# Fitting a helical minibinder to CG16985, swap by swap

This site on CG16985, a protein from Sophophora fruit flies, poses a mixed chemical problem. Aromatic and methionine side chains offer greasy surface, while neighboring loops expose backbone groups that need hydrogen-bond partners once water is displaced. A binder has to accommodate both.

Target sequence: MAAKKLGMDFVKQMSEYASGSNGFDRVLKMIKITGGGDGRAIGEFTVANEHLNRQGTLHGGLTATIVDNCTTYALMSKGSHPGVTANLNVSYIAAAKPGELIEIDCNTVRAGKKMAYLDCILRRKSDGKIIAKGGQVKYIQFDKEKLDF

The starting minibinder, 79 residues in three helices: LEEEIERAKSLLRKLRRIAESREELKESATVFLRYALQDFTNIQKAAASKGMSEEEAKEDIRRLAKSLEAFIKREAKKR

The predicted pose of the binder on its target:
Amino acid sequence: MAAKKLGMDFVKQMSEYASGSNGFDRVLKMIKITGGGDGRAIGEFTVANEHLNRQGTLHGGLTATIVDNCTTYALMSKGSHPGVTANLNVSYIAAAKPGELIEIDCNTVRAGKKMAYLDCILRRKSDGKIIAKGGQVKYIQFDKEKLDF
Amino acid sequence: LEEEIERAKSLLRKLRRIAESREELKESATVFLRYALQDFTNIQKAAASKGMSEEEAKEDIRRLAKSLEAFIKREAKKR
């Protein structure tokens, strides 16, 4: 009998849990997970007014937060520790405007013993144009969980 | 807040038992346990340092508990 994989439902659970908190991650409530598992996370959102920079396009900081969180969901779906960020990178390639539907596609490039390497592409769904490319390097070497209770 | 913390602890212990008891559930339960335990610890630290109000901490712990319950229930059905 094949073992159960960490699939899209797992990725969706992580996304919903994180964005439902009262903390900073609540800025990502608009993201809907549409696919993923086994090292991948695929989601989408429509650009709304609260997502904009002062020039009226998708805020670069919000894009970086999306890369940070969604690559981590991808990593966790490989069975990995969520880790801590060692590097977060984003290249901003095109502006995204209110009303545009953006697809987020994150992949685990490599999950080693100590370090994980993750990438992410944001694309406008209407024409497939890349909005941003990013990635993250995470330190993932952690001891077994201990419950002190 | 203490009541919410005690409930979350109970559910975290249950998730740990699941992670240790069944090979087919071990990976998903372990990954969620790691994430949930990290968040549980961080919420309590934020409340203690006044970086989060007691009411915000109660709400976040309740949400954690609901997520633990849902995860445990869902994994039990995937047998």

All structures and binding effects here come from computation, and none was measured. Each variant is built on the template, meaning the best design so far.

Initially, the binder's first helix meets the target's tail at Leu147 and Phe149. Its second helix crosses target Phe10, Met14, Tyr17 and Met76, and its third runs past target Gln13 and Tyr17 to the loop at Asn22.

## V31A/D39V

Next to the template, the V31A/D39V variant is predicted to bind the target worse, and no reliable bound arrangement emerges. In the template's second helix, Val31 nestles among target Leu6, Phe10, Met76 and Gly79, while binder Asp39 hydrogen-bonds to target Tyr17. Alanine would fill less space and valine cannot make that bond, so either swap could be responsible.

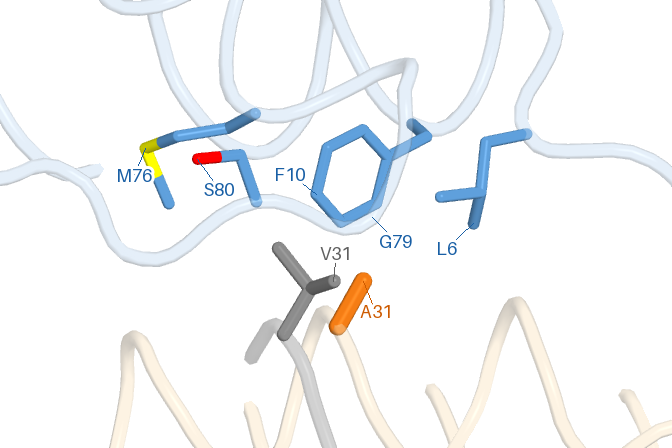
V31A beside target Leu6, Phe10 and Met76, with the old side chain gray, the new one orange and target residues blue. Dashes in these pictures mark polar contacts in a single prediction; the discussion ignores those that don't recur across predictions.

## L12I/E20D/E59D

Following L12I/E20D/E59D, the target is expected to be bound about as well as by the template, which stays. In the first helix, Ile12 keeps leucine's contact with target Phe149 and adds Leu147. Binder position 20 still has no lasting contact, and 59 only grazes target Asn22. All three swaps conserve their chemistry, which probably explains the tolerance.

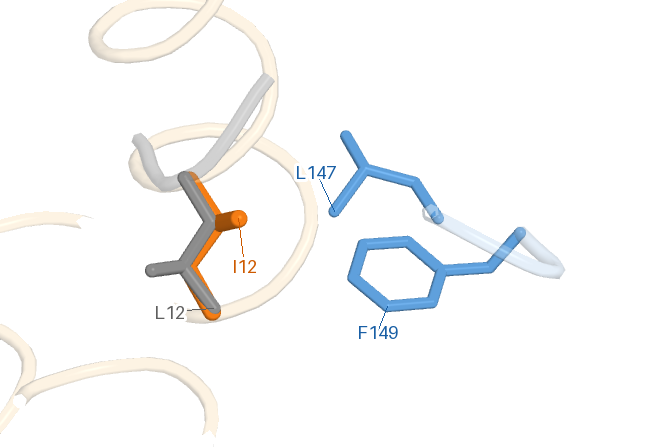
L12I with target Leu147 and Phe149.

## E20N/E24I/E56G

Honestly, the E20N/E24I/E56G mutant looks like a wash in the prediction, and it is set aside. These binder glutamates, in the first helix, the following loop and the third helix, make at most glancing contacts, as do their replacements. Some contacts shift elsewhere, but these peripheral charges seem dispensable.

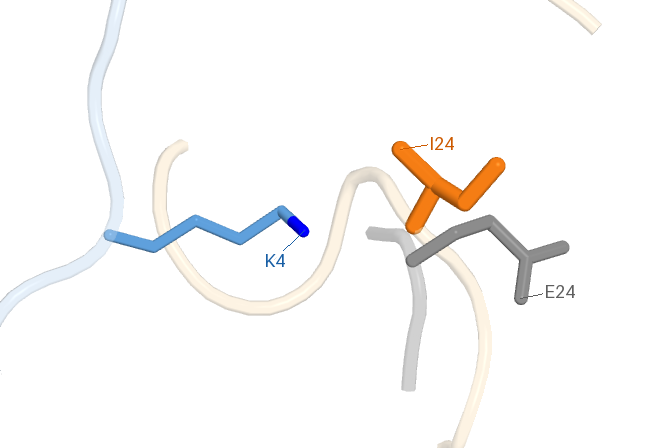
E24I with target Lys4.

## R63H

Next to the template, the R63H variant is predicted to bind far better, and it becomes the new template. Arg63, on the binder's third helix, hydrogen-bonds to the backbone of target Tyr17 and Gly20. Histidine keeps the bond to Tyr17 and lies against target Tyr17, Gly20 and Ser21, while binder Phe32 also gains contact with Tyr17.

The likely reason is fit. Where the target helix turns into a loop, a compact polar ring can supply both a hydrogen bond and close packing, with less flexibility to lose than arginine.

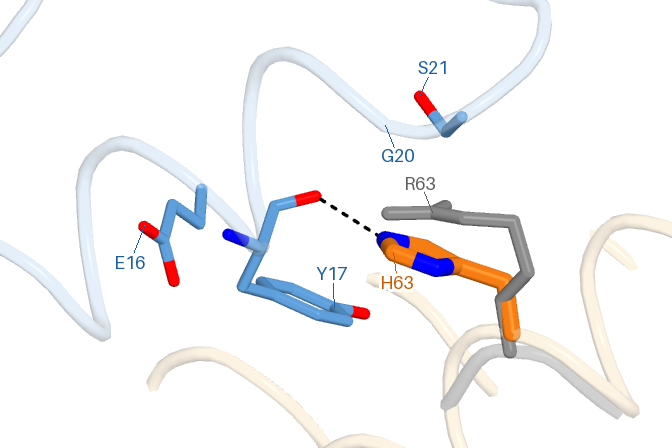
R63H with target Tyr17, Gly20 and Ser21.

## Y35G/D60N/F71I

Following Y35G/D60N/F71I, predicted binding is far worse than the template's. Binder Tyr35 covers target Met14, Tyr17, Met76 and Pro82, and glycine gives all of that up. Binder Asn60 loses the aspartate's hydrogen bonds to target Asn22. Binder Ile71 touches target Gln13, but Arg74 on the same helix loses its bond there. Emptying a central position with a poor helix former is my main suspect, though the swaps are not separated.

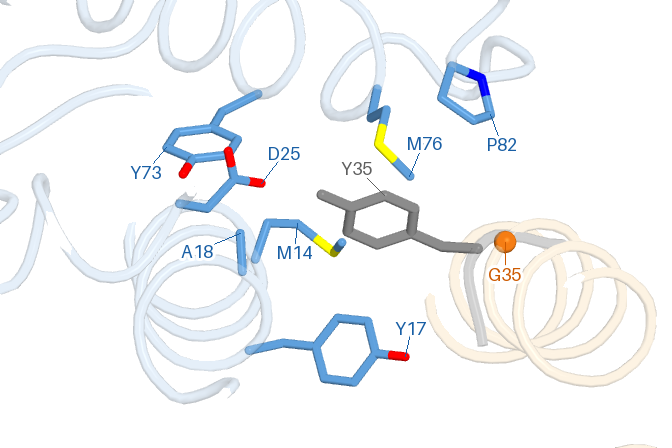
Y35G with target Met14, Tyr17, Met76 and Pro82.

## S67F

The S67F mutant looks like a step backward in predicted binding. On the third helix, Phe67 retains serine's contact with target Tyr17 and adds packing and a backbone hydrogen bond with Gln13. However, binder Glu27, Ser28 and Phe32 lose their respective contacts with target Leu6, Phe10 and Tyr17. The bulky ring may wedge the second helix away, so local gains come at a wider cost.

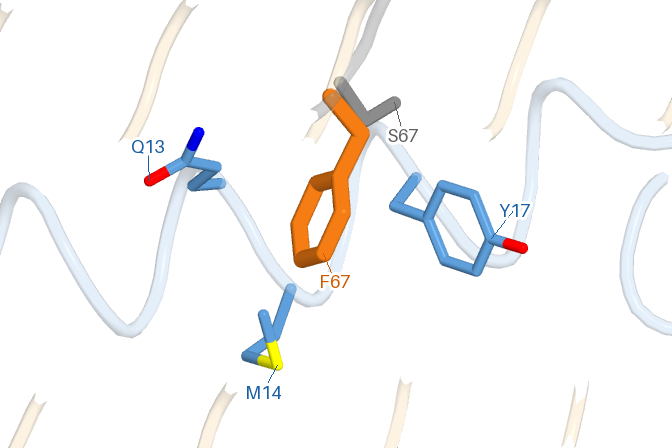
S67F with target Gln13, Met14 and Tyr17.

## E27L/Y35R/R79Q

Next to the template, the E27L/Y35R/R79Q variant is modelled to bind better, and all three swaps carry forward. Binder Leu27 offers target Leu6 a hydrophobic partner, though it drops the contact with Gly79. Binder Arg35 leaves target Met14 but still covers Tyr17, Met76 and Pro82, plausibly using its long aliphatic stem. The binder's last residue stays clear of the target.

Binder Gln38 and His63 gain hydrogen bonds to the backbone of target Gly83 and Ser21, respectively. These may help outweigh lost bonds to target Asn22 and Gln13, but no single swap can claim the gain.

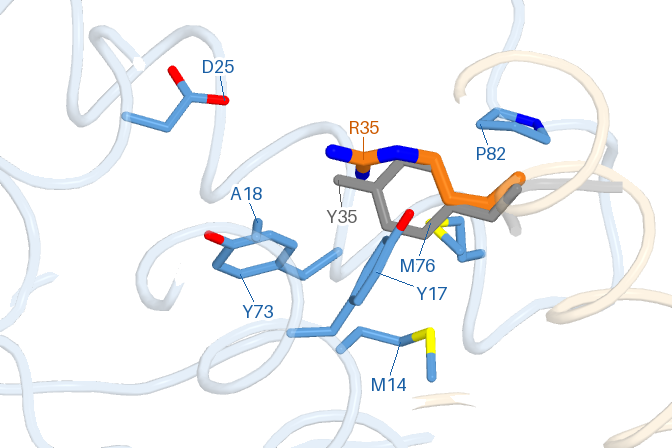
Y35R with target Met14, Tyr17, Met76 and Pro82.

## S21T/L64I

Following S21T/L64I, the target is expected to be bound better, so this becomes the template. Binder position 21, in the first helix, has no lasting target contact, and position 64 in the third rests against target Tyr17 with either side chain. Binder Phe71 even loses target Met14. The contacts don't explain this gain.

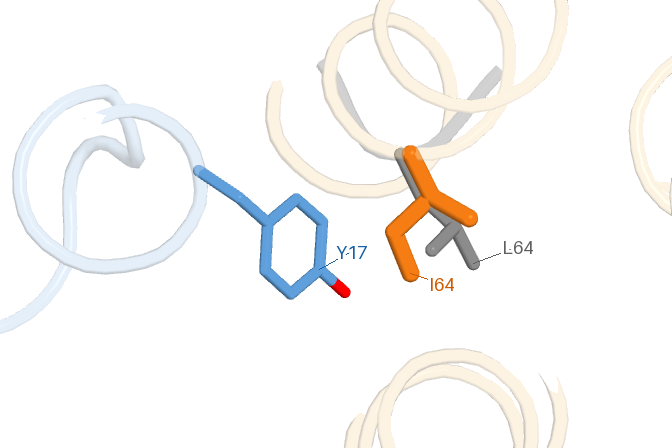
L64I with target Tyr17.

## E24D/V31Y/R74Y

Honestly, the E24D/V31Y/R74Y mutant looks like a big step backward in the prediction. Binder Tyr31 reaches target Leu6 and bonds to the Gly79 backbone, but abandons Met76. Binder Arg35 loses target Pro82, and binder Gln38 loses its bond to target Gly83. Tyrosine may be too large here, displacing its helix. The other swaps could contribute too: binder Asp24 now touches target Lys4, while position 74 remains marginal.

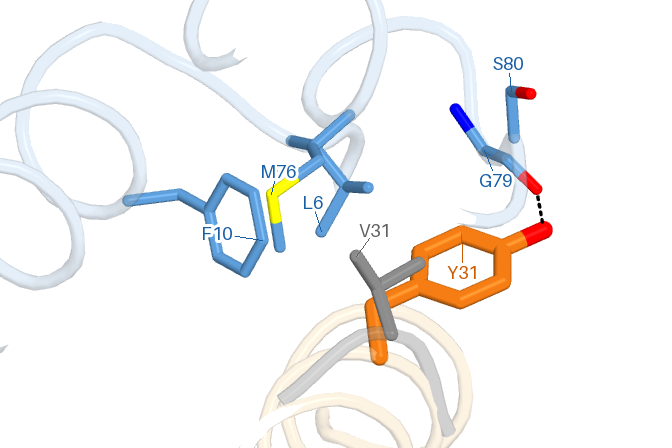
V31Y with target Leu6, Phe10, Met76 and Gly79.

## R34Q/K78E

Next to the template, the R34Q/K78E variant is predicted to bind about equally well, and it is not kept. On the second helix, Gln34 lies against target His81 and Glu145 just as arginine does, suggesting that a positive charge is optional. Binder position 78 gives up only a faint contact with target Asp9.

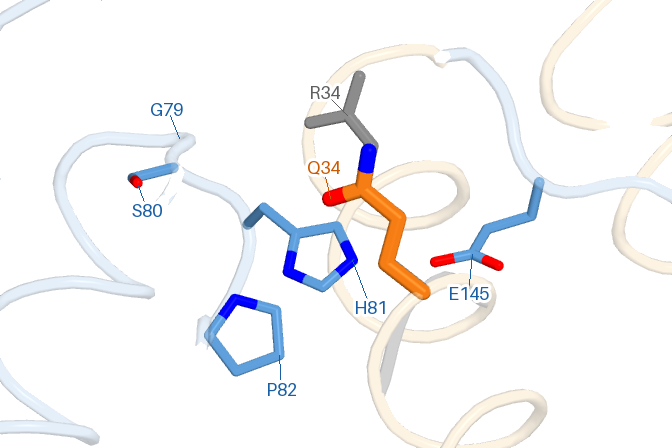
R34Q with target His81 and Glu145.

## H63R

Following H63R, the target is expected to be bound worse than by the template. The restored arginine trades histidine's hydrogen bonds to the target backbone at Tyr17 and Ser21 for one at Gly20, and its packing shifts toward Asn22. Binder Ile64 also loses target Tyr17. This isolated reversal supports the idea that the shorter ring seats the third helix better.

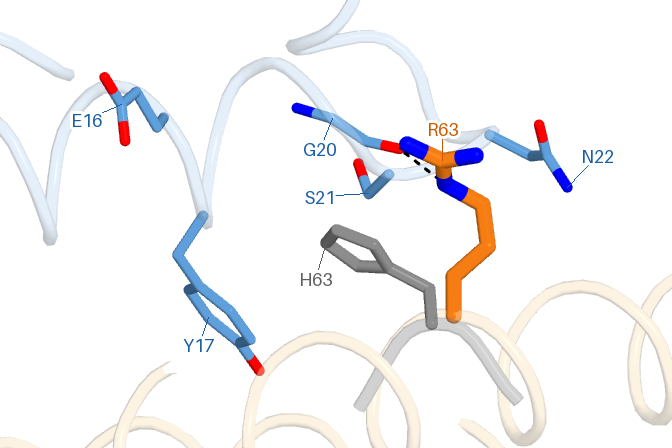
H63R with target Tyr17, Gly20, Ser21 and Asn22.

## E24D

The E24D mutant looks like a wash in predicted binding, so the template stands. This binder loop position goes from no lasting contact to brushing target Met1 and Lys4. The result suggests that the earlier E24D/V31Y/R74Y loss needs one or both of the tyrosines.

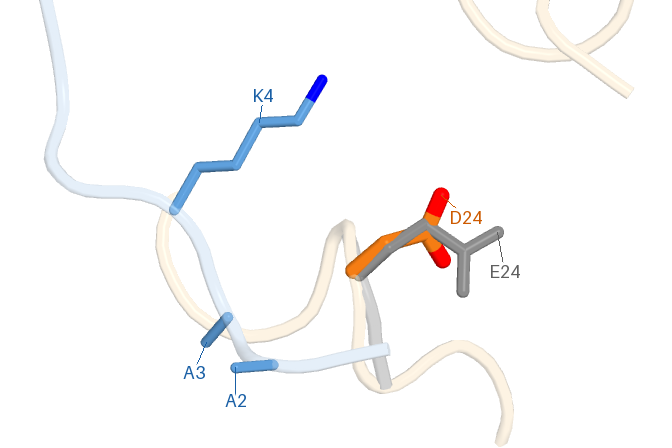
E24D with target Ala2, Ala3 and Lys4.

## E23P

Next to the template, the E23P variant is computed to bind about equally well, and it is left out. The binder's glutamate holds no contact, and proline only skims target Ala2 and Ala3. The loop apparently accepts a stiffer backbone without benefiting from it.

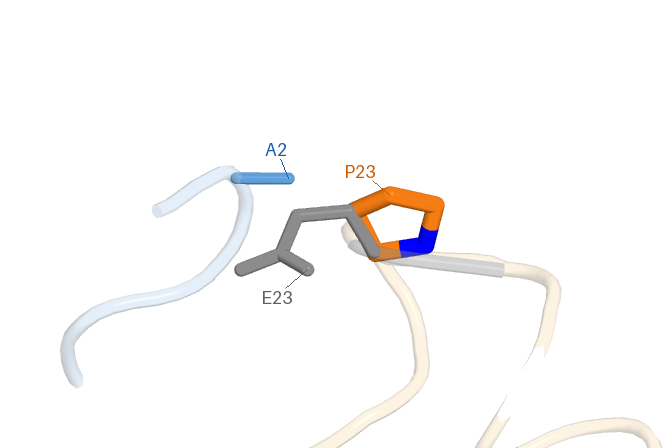
E23P with target Ala2.

## L37Y/H63L/I64F

Following L37Y/H63L/I64F, predicted binding is worse than the template's. On the second helix, Tyr37 keeps target Leu147 and Phe149 and adds a bond to the Lys146 backbone. Binder Phe64 still meets target Tyr17, and binder Arg35 gains a salt bridge with target Asp25. Binder Leu63, however, touches only target Asn22, and its side chain cannot hydrogen-bond. Losing histidine's interactions plausibly outweighs the additions, although the aromatic swaps could carry their own costs.

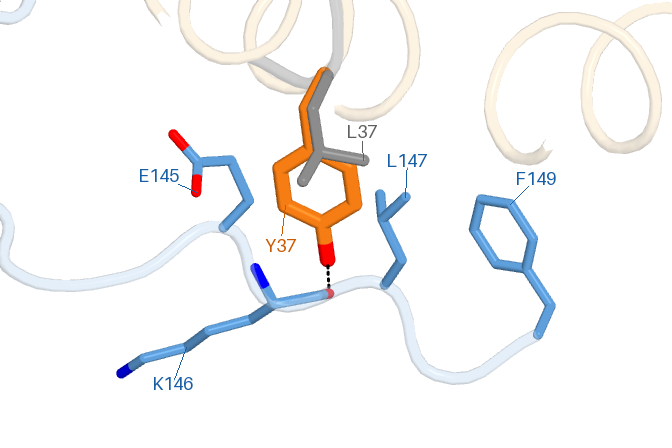
L37Y with target Lys146, Leu147 and Phe149.

## K9E/I18S/H63E

Honestly, the K9E/I18S/H63E mutant looks like a large step backward in the prediction, with no dependable placement on the target. Reasoning from the template, binder Glu63 would put negative charge near target backbone carbonyls, to which it cannot donate a hydrogen bond. In the first helix, K9E alters a neighbor of target Phe149, and I18S, away from the interface, might weaken the fold. Any of these could contribute.

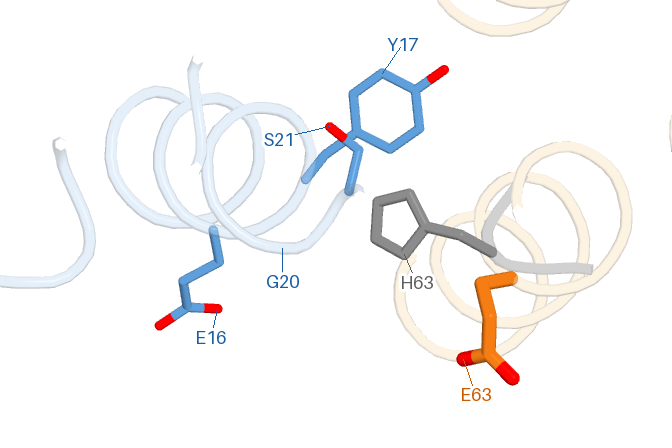
H63E, with the variant laid onto the earlier design's pose, beside target Tyr17, Gly20 and Ser21.

## E24D/I43T/A76L

Next to the template, the E24D/I43T/A76L variant is predicted to bind better, and it takes over. None of these binder positions holds a target contact before or after. Along the third helix, Phe71 regains target Met14 and Lys78 forms a salt bridge with target Asp9, although binder Glu75 also brings a like charge near that aspartate.

Since E24D alone is neutral, an indirect effect involving I43T in the second helix or A76L in the third seems likely.

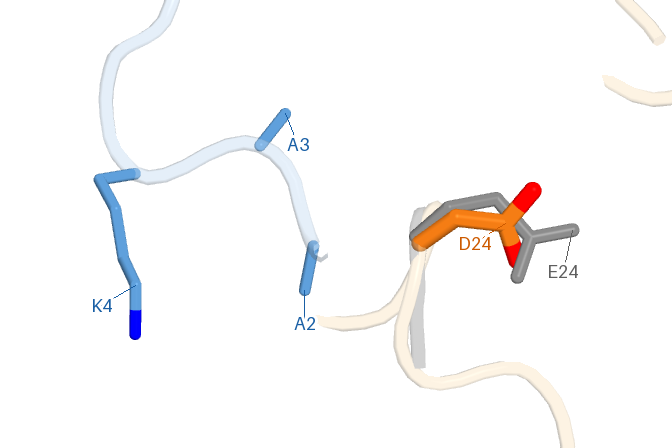
E24D beside target Ala2, Ala3 and Lys4.

## L27E/H63R/L76A

Following L27E/H63R/L76A, the target is expected to be bound worse than by the template. Binder Glu27 keeps target Leu6 and adds Gly79, while binder position 76 stays out of contact. Binder Arg63 lacks histidine's backbone bonds, and the third helix loses packing against target Phe10, Met14 and Tyr17. H63R is unfavorable alone, so it probably explains at least part of this.

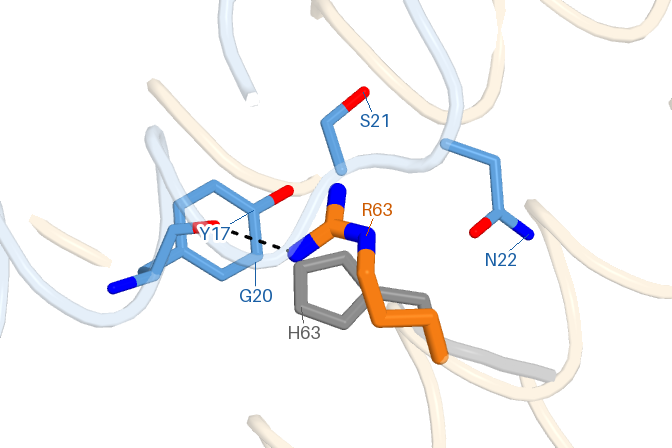
H63R beside target Tyr17, Gly20, Ser21 and Asn22.

## R34E/R35Y/I61L

The R34E/R35Y/I61L mutant looks like a step backward in predicted binding, so the template stays. Binder Glu34 loses target Gly79 and His81 and bonds to the backbone of Glu145, potentially bringing two acids together. Binder Tyr35 recovers target Met14, yet the bond from binder Gln38 to target Gly83 disappears, as does binder Ile64's contact with target Tyr17. Binder position 61 stays off the interface. Repulsion, the lost contacts or both may be responsible.

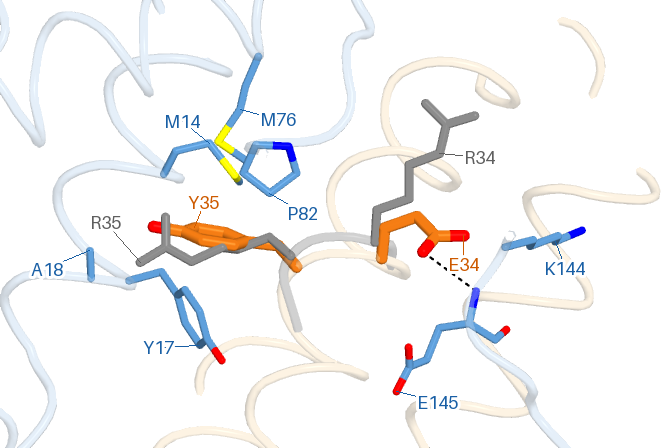
R35Y and R34E with target Met14, Tyr17, Pro82 and Glu145.

## What this target wants from a binder

The best design carries S21T/E24D/E27L/Y35R/I43T/R63H/L64I/A76L/R79Q. It is predicted to bind far better than the start, with a confidently modelled interface.

Final sequence: LEEEIERAKSLLRKLRRIAETREDLKLSATVFLRRALQDFTNTQKAAASKGMSEEEAKEDIRHIAKSLEAFIKRELKKQ

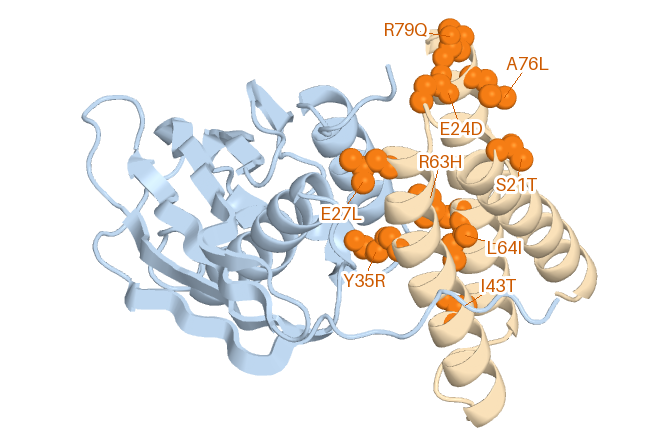
The final complex, with the target pale blue, the binder pale orange and side chains that differ from the start as orange spheres.

The predictions most clearly favor histidine at binder position 63, where a compact polar ring bonds to the backbone of target Tyr17 and Ser21. Binder Phe32, Arg35, Asp39, Ile64 and Ser67 surround that same tyrosine, with the aspartate supplying a hydrogen bond.

On evidence from combined swaps, they also favor a modest hydrophobe such as valine at binder position 31, against target Phe10 and Met76, and a long side chain at 35, with arginine accompanying the bond from binder Gln38 to target Gly83. Binder Leu12, Leu37 and Phe40 help give the target's tail a greasy surface to rest on.

The predictions argue against arginine at binder position 63 and phenylalanine at 67. Less directly, they disfavor leucine or glutamate at 63, alanine or tyrosine at 31, glutamate at 34, glycine at 35 and valine at 39. The binder's loop at 23 and 24 is forgiving, whereas in the center the favored designs are those that keep the second and third helices seated together.